# Fitting a nanobody to a Paenibacillus acyl carrier protein

The serine of an Asp-Ser-Ile motif, where acyl carrier proteins typically carry their phosphopantetheine arm, was the landmark of this site. The target was an acyl carrier protein from an unclassified Paenibacillus, and the binder was a 117-residue nanobody. All structures and binding effects here were computed, and none has been tested experimentally.

Target: MDHNKIDSVLKPILLEVMREGTNIDEIREDTDLINDLALDSILIVNLFAELEEEFRISIRAKDLEQPILKEYRYLKQFVMEKISDDDGMAD

Starting nanobody: QVQLQESGGGLVQPGGSLRLSCAASGSTFSGNLVGWYRQAPGKQREPVAISVSASYQLYAEPVKGRFTISRDNAQNKVYLQMNSLKPEDTAVYYCWLFTLSLYENSWGQGTQVTVSS

Structure prediction before any mutation:
Amino acid sequence: MDHNKIDSVLKPILLEVMREGTNIDEIREDTDLINDLALDSILIVNLFAELEEEFRISIRAKDLEQPILKEYRYLKQFVMEKISDDDGMAD
Amino acid sequence: QVQLQESGGGLVQPGGSLRLSCAASGSTFSGNLVGWYRQAPGKQREPVAISVSASYQLYAEPVKGRFTISRDNAQNKVYLQMNSLKPEDTAVYYCWLFTLSLYENSWGQGTQVTVSS
């Protein structure tokens, strides 16, 4: 999945998870998911559940060692890597 | 500043159980990620169990079904119930707090768990 196609799936998921009406145009590569979009622990649970369902990936404890929640581009890269990892769980 | 203190480690026989406890001062577990890492001799520190919220927990594959993480936000404590312990679980276990607003890790000093016959 290329970068443009992943944005068209991943950005709507972020908008659905966020509590407030964030405009999709406000989500940029360097958007801080926690401080700019007010992502908290409850929203993180919802985000992880939506990512696992949509992309058929499994988020593991070791994945949180990467800065996947710091900026949108890091979350996007993580999802792209998980999609290409056929050793991931079939969920 | 944030301080994390583990307790409950020790020596146990294979198949036995231990319960680890971690208390925090200077910060709160509520609203943040909290959990347990471990480091065996000569190995890198690795995640064991992470509580994302009171209702959502992540586990490392080798401990699924044997270990259970739980948190008590009101008392600012996190626990790790370790059942069916195996020699490969021998490690120093570290309490871990990730403060979301600061994007910062905090670590305890560690508690030794030794599983040996």

Numbering runs sequentially along each chain, without an antibody scheme. The nanobody's CDR2 initially lay against target Ile44, Val45, Phe48, Ala61 and Leu64. CDR3 covered the landmark Ser41, nearby Ile34 and the target's Pro67–Lys70 loop. Each variant was compared with the best design up to that point, called the working design.

## CDR2 and CDR1 against the helices

Aspartate in place of Ser53, together with arginine in place of Tyr56, was predicted to stabilize the complex. Ser53 had only grazed target Val45, whereas the aspartate hydrogen-bonded to target Ser41. The arginine gave up tyrosine's contact with target Phe48, kept Val45 and formed a salt bridge with target Glu52. Either polar pairing could have helped, and both mutations entered the working design.

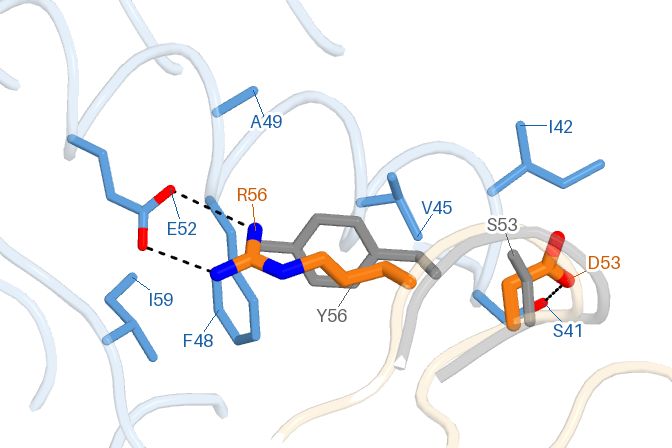
Aspartate for Ser53 and arginine for Tyr56 near target Ser41, Val45 and Glu52, with old side chains gray, new ones orange and target residues blue. Here and below, any dashes link polar atoms that lie close in one sampled model; some don't hold up in repeat predictions, and the text doesn't count them.

Leucine in place of Ile50 scored far below the working design. The isoleucine had rested on target Ala61 and Leu64, but the variant could not be placed reliably, so no new contacts explained the loss. Ile50 stayed.

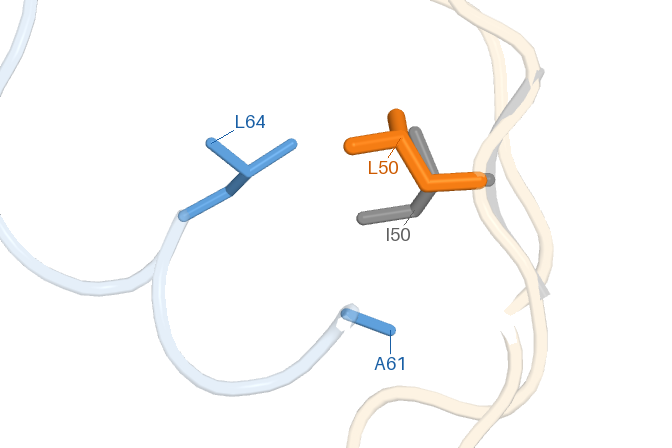
Leucine for Ile50 beside target Ala61 and Leu64, overlaid on the earlier pose.

With phenylalanine in place of Leu33 in CDR1, predicted affinity rose. Leucine had hardly reached target Ile44 and Leu64, while the ring packed against both and against Leu69, probably filling a hydrophobic gap. Binder Val52 traded target Ile44 for Phe48, and binder Ser101 and Tyr103 gained backbone hydrogen bonds with target Asn35 and Leu69, respectively. Phe33 was carried forward.

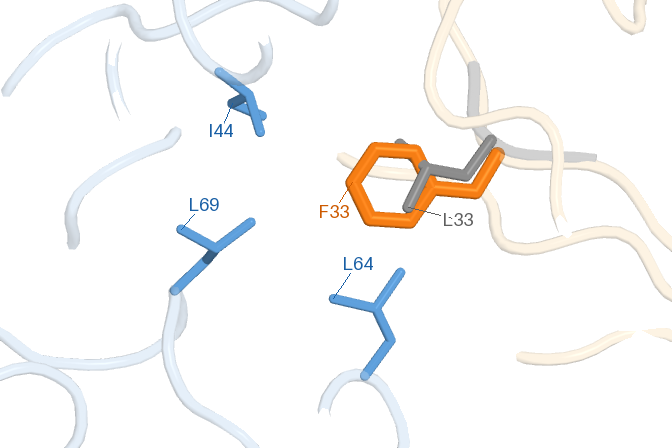
Phenylalanine for Leu33 among target Ile44, Leu64 and Leu69.

Leucine in place of Phe33, serine in place of Asp53 and valine in place of Thr99 brought a large predicted loss. The two reversions left only glancing contacts where there had been ring packing and a hydrogen bond to target Ser41. Neither residue at position 99 touched the target consistently, so the reversions were the likelier cause. The variant was dropped.

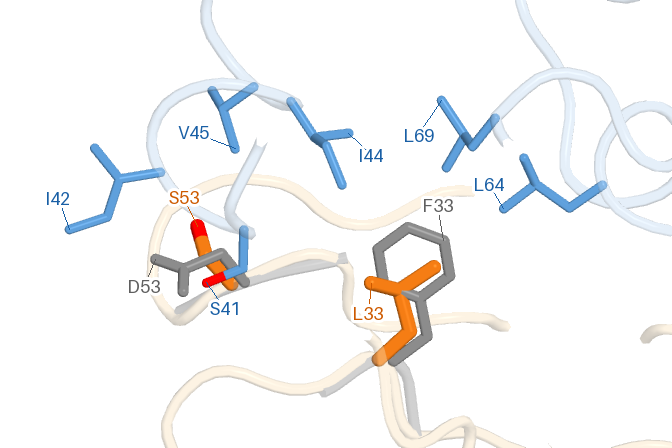
Leucine for Phe33 and serine for Asp53 near target Ser41, Ile44, Leu64 and Leu69.

## Across CDR2 and CDR3

Predicted binding was much weaker with threonine in place of Val52, phenylalanine in place of Leu58 and glutamine in place of Tyr103. Glutamine preserved tyrosine's contacts with target Ile34 and the Pro67–Lys70 loop, and Phe58 added target Ile59. However, the more polar Thr52 lost target Phe48, binder Phe33 shifted from Leu69 to Phe48, and Asp53 let go of target Ser41. That rearrangement may have outweighed the added packing, and none of the mutations was kept.

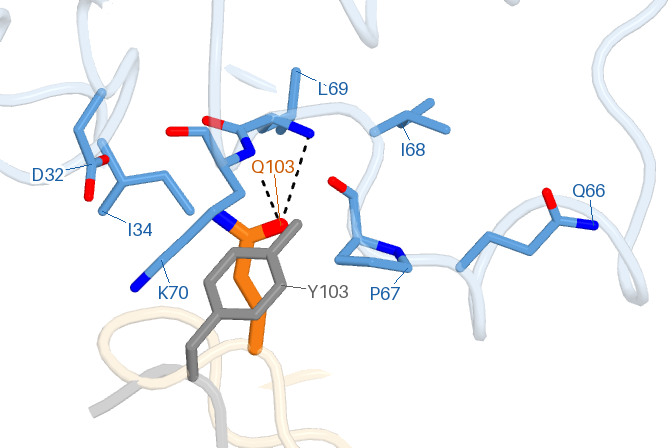
Glutamine for Tyr103 beside target Ile34, Pro67, Leu69 and Lys70.

Tyrosine in place of Gly31 and histidine in place of Leu100 were predicted to destabilize the complex severely. Gly31 had just brushed target Ser41, and Leu100 had packed on target Ile34, Ser41 and Ile44. No dependable pose emerged, though crowding by tyrosine or a polar ring against those isoleucines could have been responsible. Both were discarded.

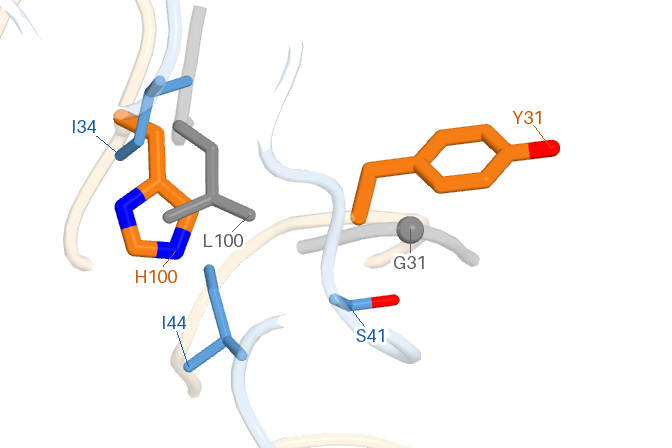
Histidine for Leu100 and tyrosine for Gly31 near target Ile34, Ser41 and Ile44.

Leucine in place of Ile50, now with Phe33 present, scored below the working design. It touched target Ala61 and Leu64 just as isoleucine had, but the binder's framework Pro47 lost contact with target Glu65. That small difference offered little explanation, and Ile50 was retained.

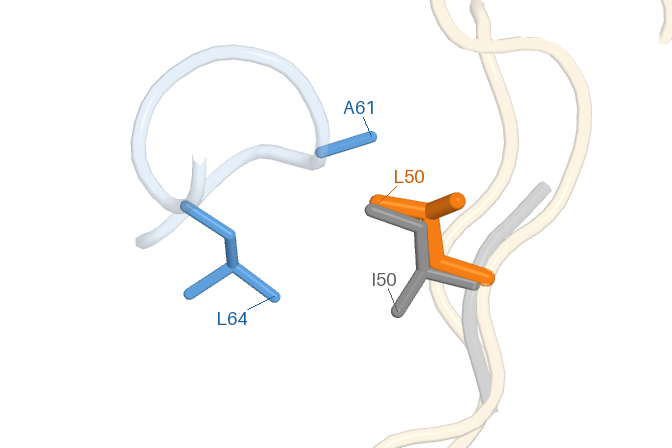
Leucine for Ile50 against target Ala61 and Leu64.

Valine in place of Ser101 left predicted affinity essentially unchanged. The hydrogen bond to target Asn35 persisted, as suits an interaction made through the backbone. The working design kept its serine.

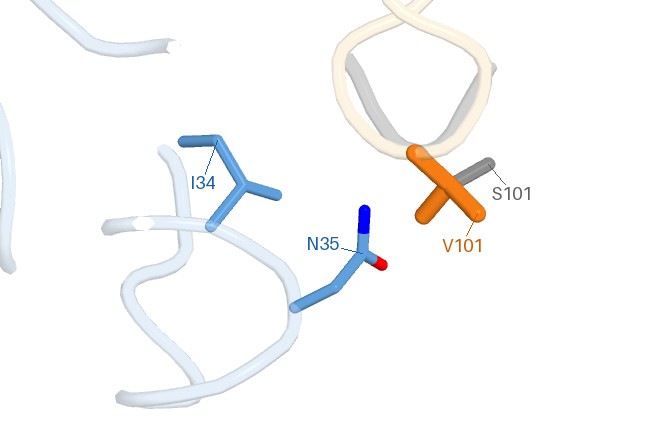
Valine for Ser101 near target Ile34 and Asn35.

Predicted affinity fell with isoleucine in place of Val52, alanine in place of Asp53 and tryptophan in place of Arg56. Ile52 exchanged target Phe48 for Leu64, and tryptophan spread over target Val45, Phe48, Ala49 and Glu52. The Glu52 salt bridge and the Ser41 hydrogen bond both disappeared, suggesting that broader packing did not repay them. This set was not adopted.

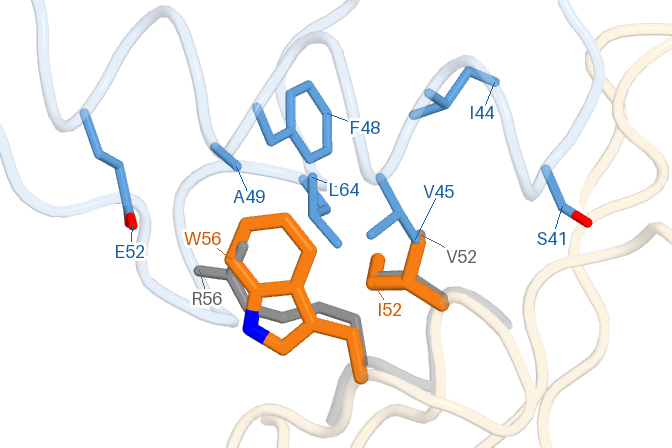
Tryptophan for Arg56 and isoleucine for Val52 near target Val45, Phe48, Glu52 and Leu64.

Glutamate in place of Asp53 and isoleucine in place of Leu100, both conservative mutations, gave a large predicted loss. Glutamate still hydrogen-bonded to target Ser41 and also reached Ile42 and Val45, while Ile100 kept leucine's partners. Binder Ser101 lost its bond to target Asn35, perhaps because branching next to the backbone at position 100 disturbed CDR3. The contacts otherwise explained little, and the pair was rejected.

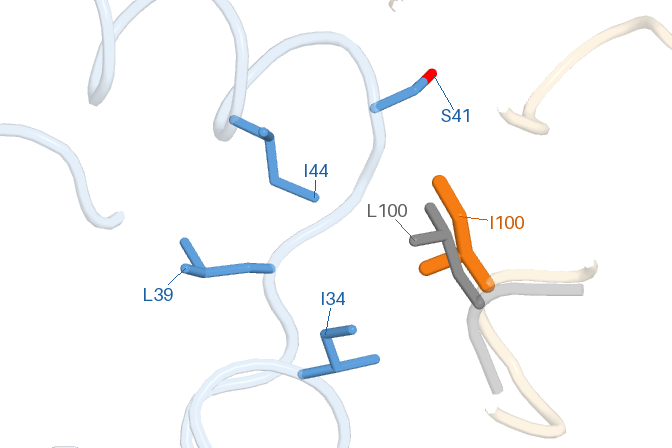
Isoleucine for Leu100 among target Ile34, Ser41 and Ile44.

Leucine in place of Ile50, isoleucine in place of Val52 and valine in place of Ser101 together scored above the working design. Leu50 stayed on target Ala61 and Leu64, Ile52 held target Val45 while moving from Phe48 to Leu64, and Val101 kept the backbone bond to target Asn35. Binder Pro47 again lost target Glu65.

None of these mutations had produced a predicted gain in earlier variants. Leu50 and Ile52 may have fitted around target Leu64 better as a pair, but no variant isolated that effect. All three joined the working design.

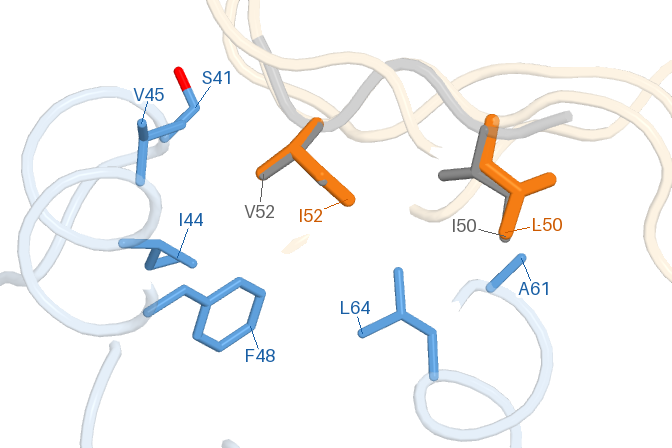
Isoleucine for Val52 and leucine for Ile50 near target Val45, Ala61 and Leu64.

Arginine in place of Asp53 with tryptophan in place of Tyr103 made predicted binding far weaker. The model could not settle on a pose. Reversing the charge beside target Ser41, or enlarging the ring that had lain along the target's Pro67–Lys70 loop, might have spoiled the fit. Neither mutation was retained.

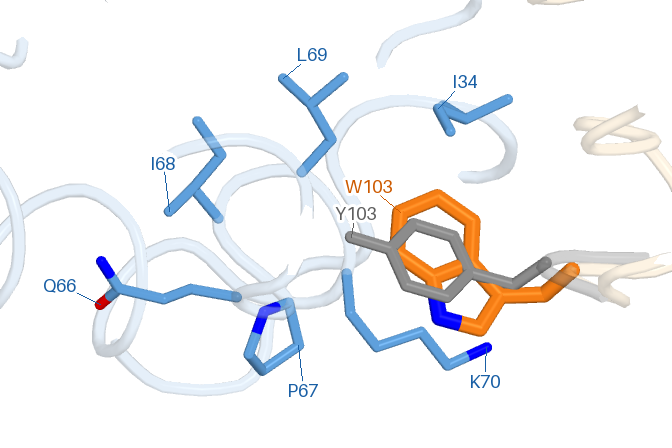
Tryptophan for Tyr103 beside target Ile34 and the Pro67–Lys70 loop, overlaid on the earlier pose.

## The patch around target Ala61 and Leu64

A steep predicted loss followed threonine in place of Gly31, lysine in place of Leu50 and proline in place of Leu58. Both leucines had covered target Ala61 and Leu64, and the variant had no trustworthy pose. Lysine would bring a charge to that nonpolar patch, and proline could distort the binder's strand, though the threonine could not be ruled out. The working design stood.

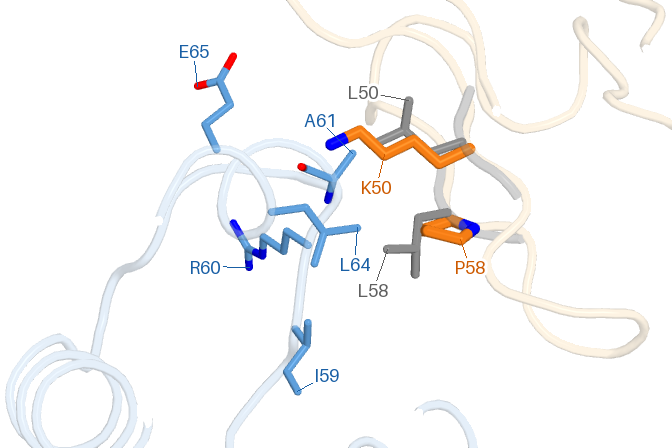
Proline for Leu58 and lysine for Leu50 near target Ala61 and Leu64, overlaid on the earlier pose.

Isoleucine in place of Leu50, histidine in place of Arg56 and glycine in place of Leu58 scored far below the working design. The binding geometry was uncertain. Histidine, shorter and mostly neutral, would be a poor partner for target Glu52, and glycine would leave no side chain to cover target Ala61 and Leu64. These were also set aside.

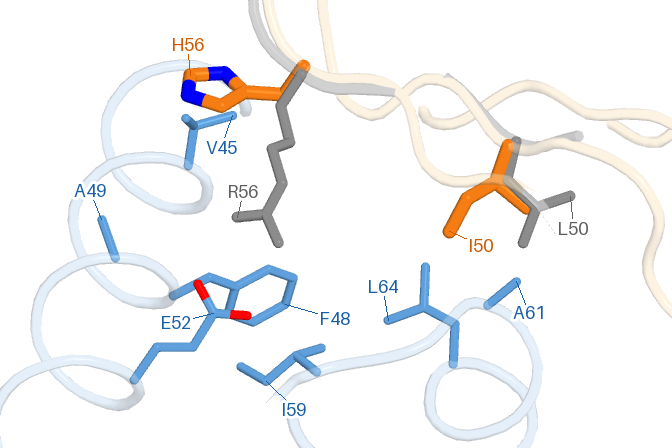
Histidine for Arg56 and isoleucine for Leu50 near target Glu52, Ala61 and Leu64, overlaid on the earlier pose.

## CDR3 beside target Ile34

Predicted affinity fell sharply with threonine in place of Leu100 and serine in place of Val101, and no reliable pose was found. Serine had served about as well as valine in an earlier background. Suspicion therefore fell on the smaller, polar threonine, which replaced a leucine packed against target Ile34 and Ile44. Leu100 and Val101 remained.

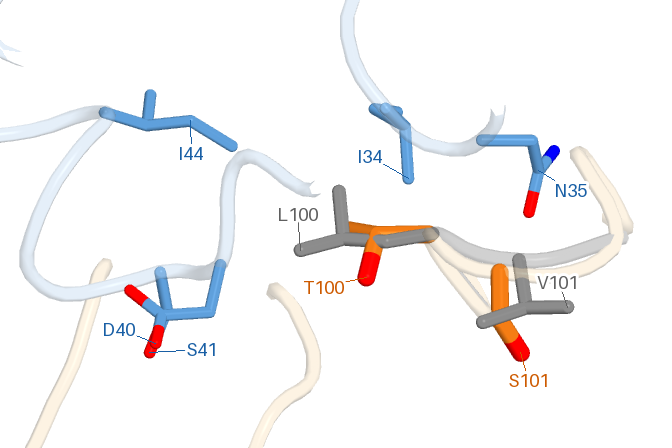
Threonine for Leu100 and serine for Val101 near target Ile34, Asn35 and Ile44, overlaid on the earlier pose.

Valine in place of Tyr59, alanine in place of Leu100 and serine in place of Tyr103 were predicted to destabilize the complex greatly. Tyr59 had made no consistent target contact, whereas Leu100 and Tyr103 had both leaned on target Ile34. Shrinking them plausibly removed much of CDR3's packing, but the pose was too uncertain to confirm it. The variant was discarded.

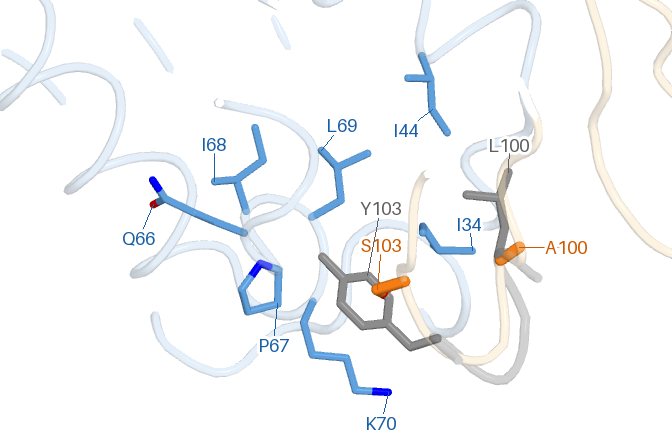
Serine for Tyr103 and alanine for Leu100 near target Ile34, Ile44 and the Pro67–Lys70 loop.

## The whole interface

The best design carried Phe33, Leu50, Ile52, Asp53, Arg56 and Val101. Its predicted binding was far stronger than the starting nanobody's, and its interface was modeled with confidence. Its framework Lys64 also formed a salt bridge with target Asp91.

Final nanobody: QVQLQESGGGLVQPGGSLRLSCAASGSTFSGNFVGWYRQAPGKQREPVALSIDASRQLYAEPVKGRFTISRDNAQNKVYLQMNSLKPEDTAVYYCWLFTLVLYENSWGQGTQVTVSS

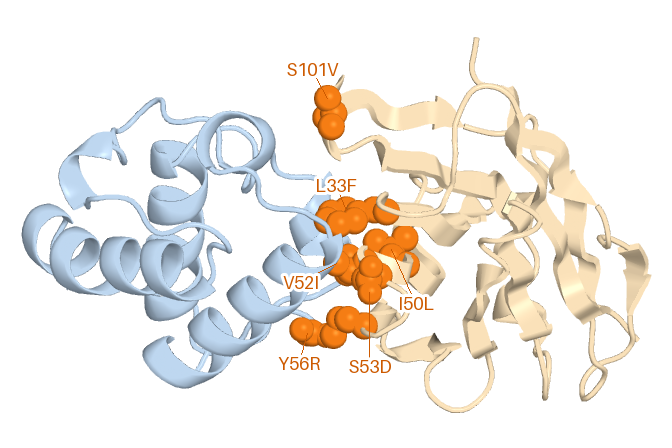
The final complex, with the target pale blue, the binder pale orange and side chains that differ from the start shown as orange spheres.

The predictions favored a hydrophobic center with well-placed polar partners around it. The clearest single preference was an aromatic ring at binder position 33, reaching target Ile44, Leu64 and Leu69. Aliphatic side chains at binder positions 50, 52 and 58 covered target Val45, Ala61 and Leu64, with Leu50 favored only alongside Ile52 and Val101. At the edge, the predictions favored a short acid at 53 for target Ser41 together with arginine at 56 for target Glu52.

In CDR3, they favored keeping Leu100 against target Ile34 and Ile44, and Tyr103 along the target's Pro67–Lys70 loop. Every variant altering either scored far lower, although each carried other mutations too. Position 101 accepted serine or valine. On that same combined evidence, the predictions argued against polar or tiny side chains on the hydrophobic patches, replacing Gly31, and trading the polar pairings for bulk.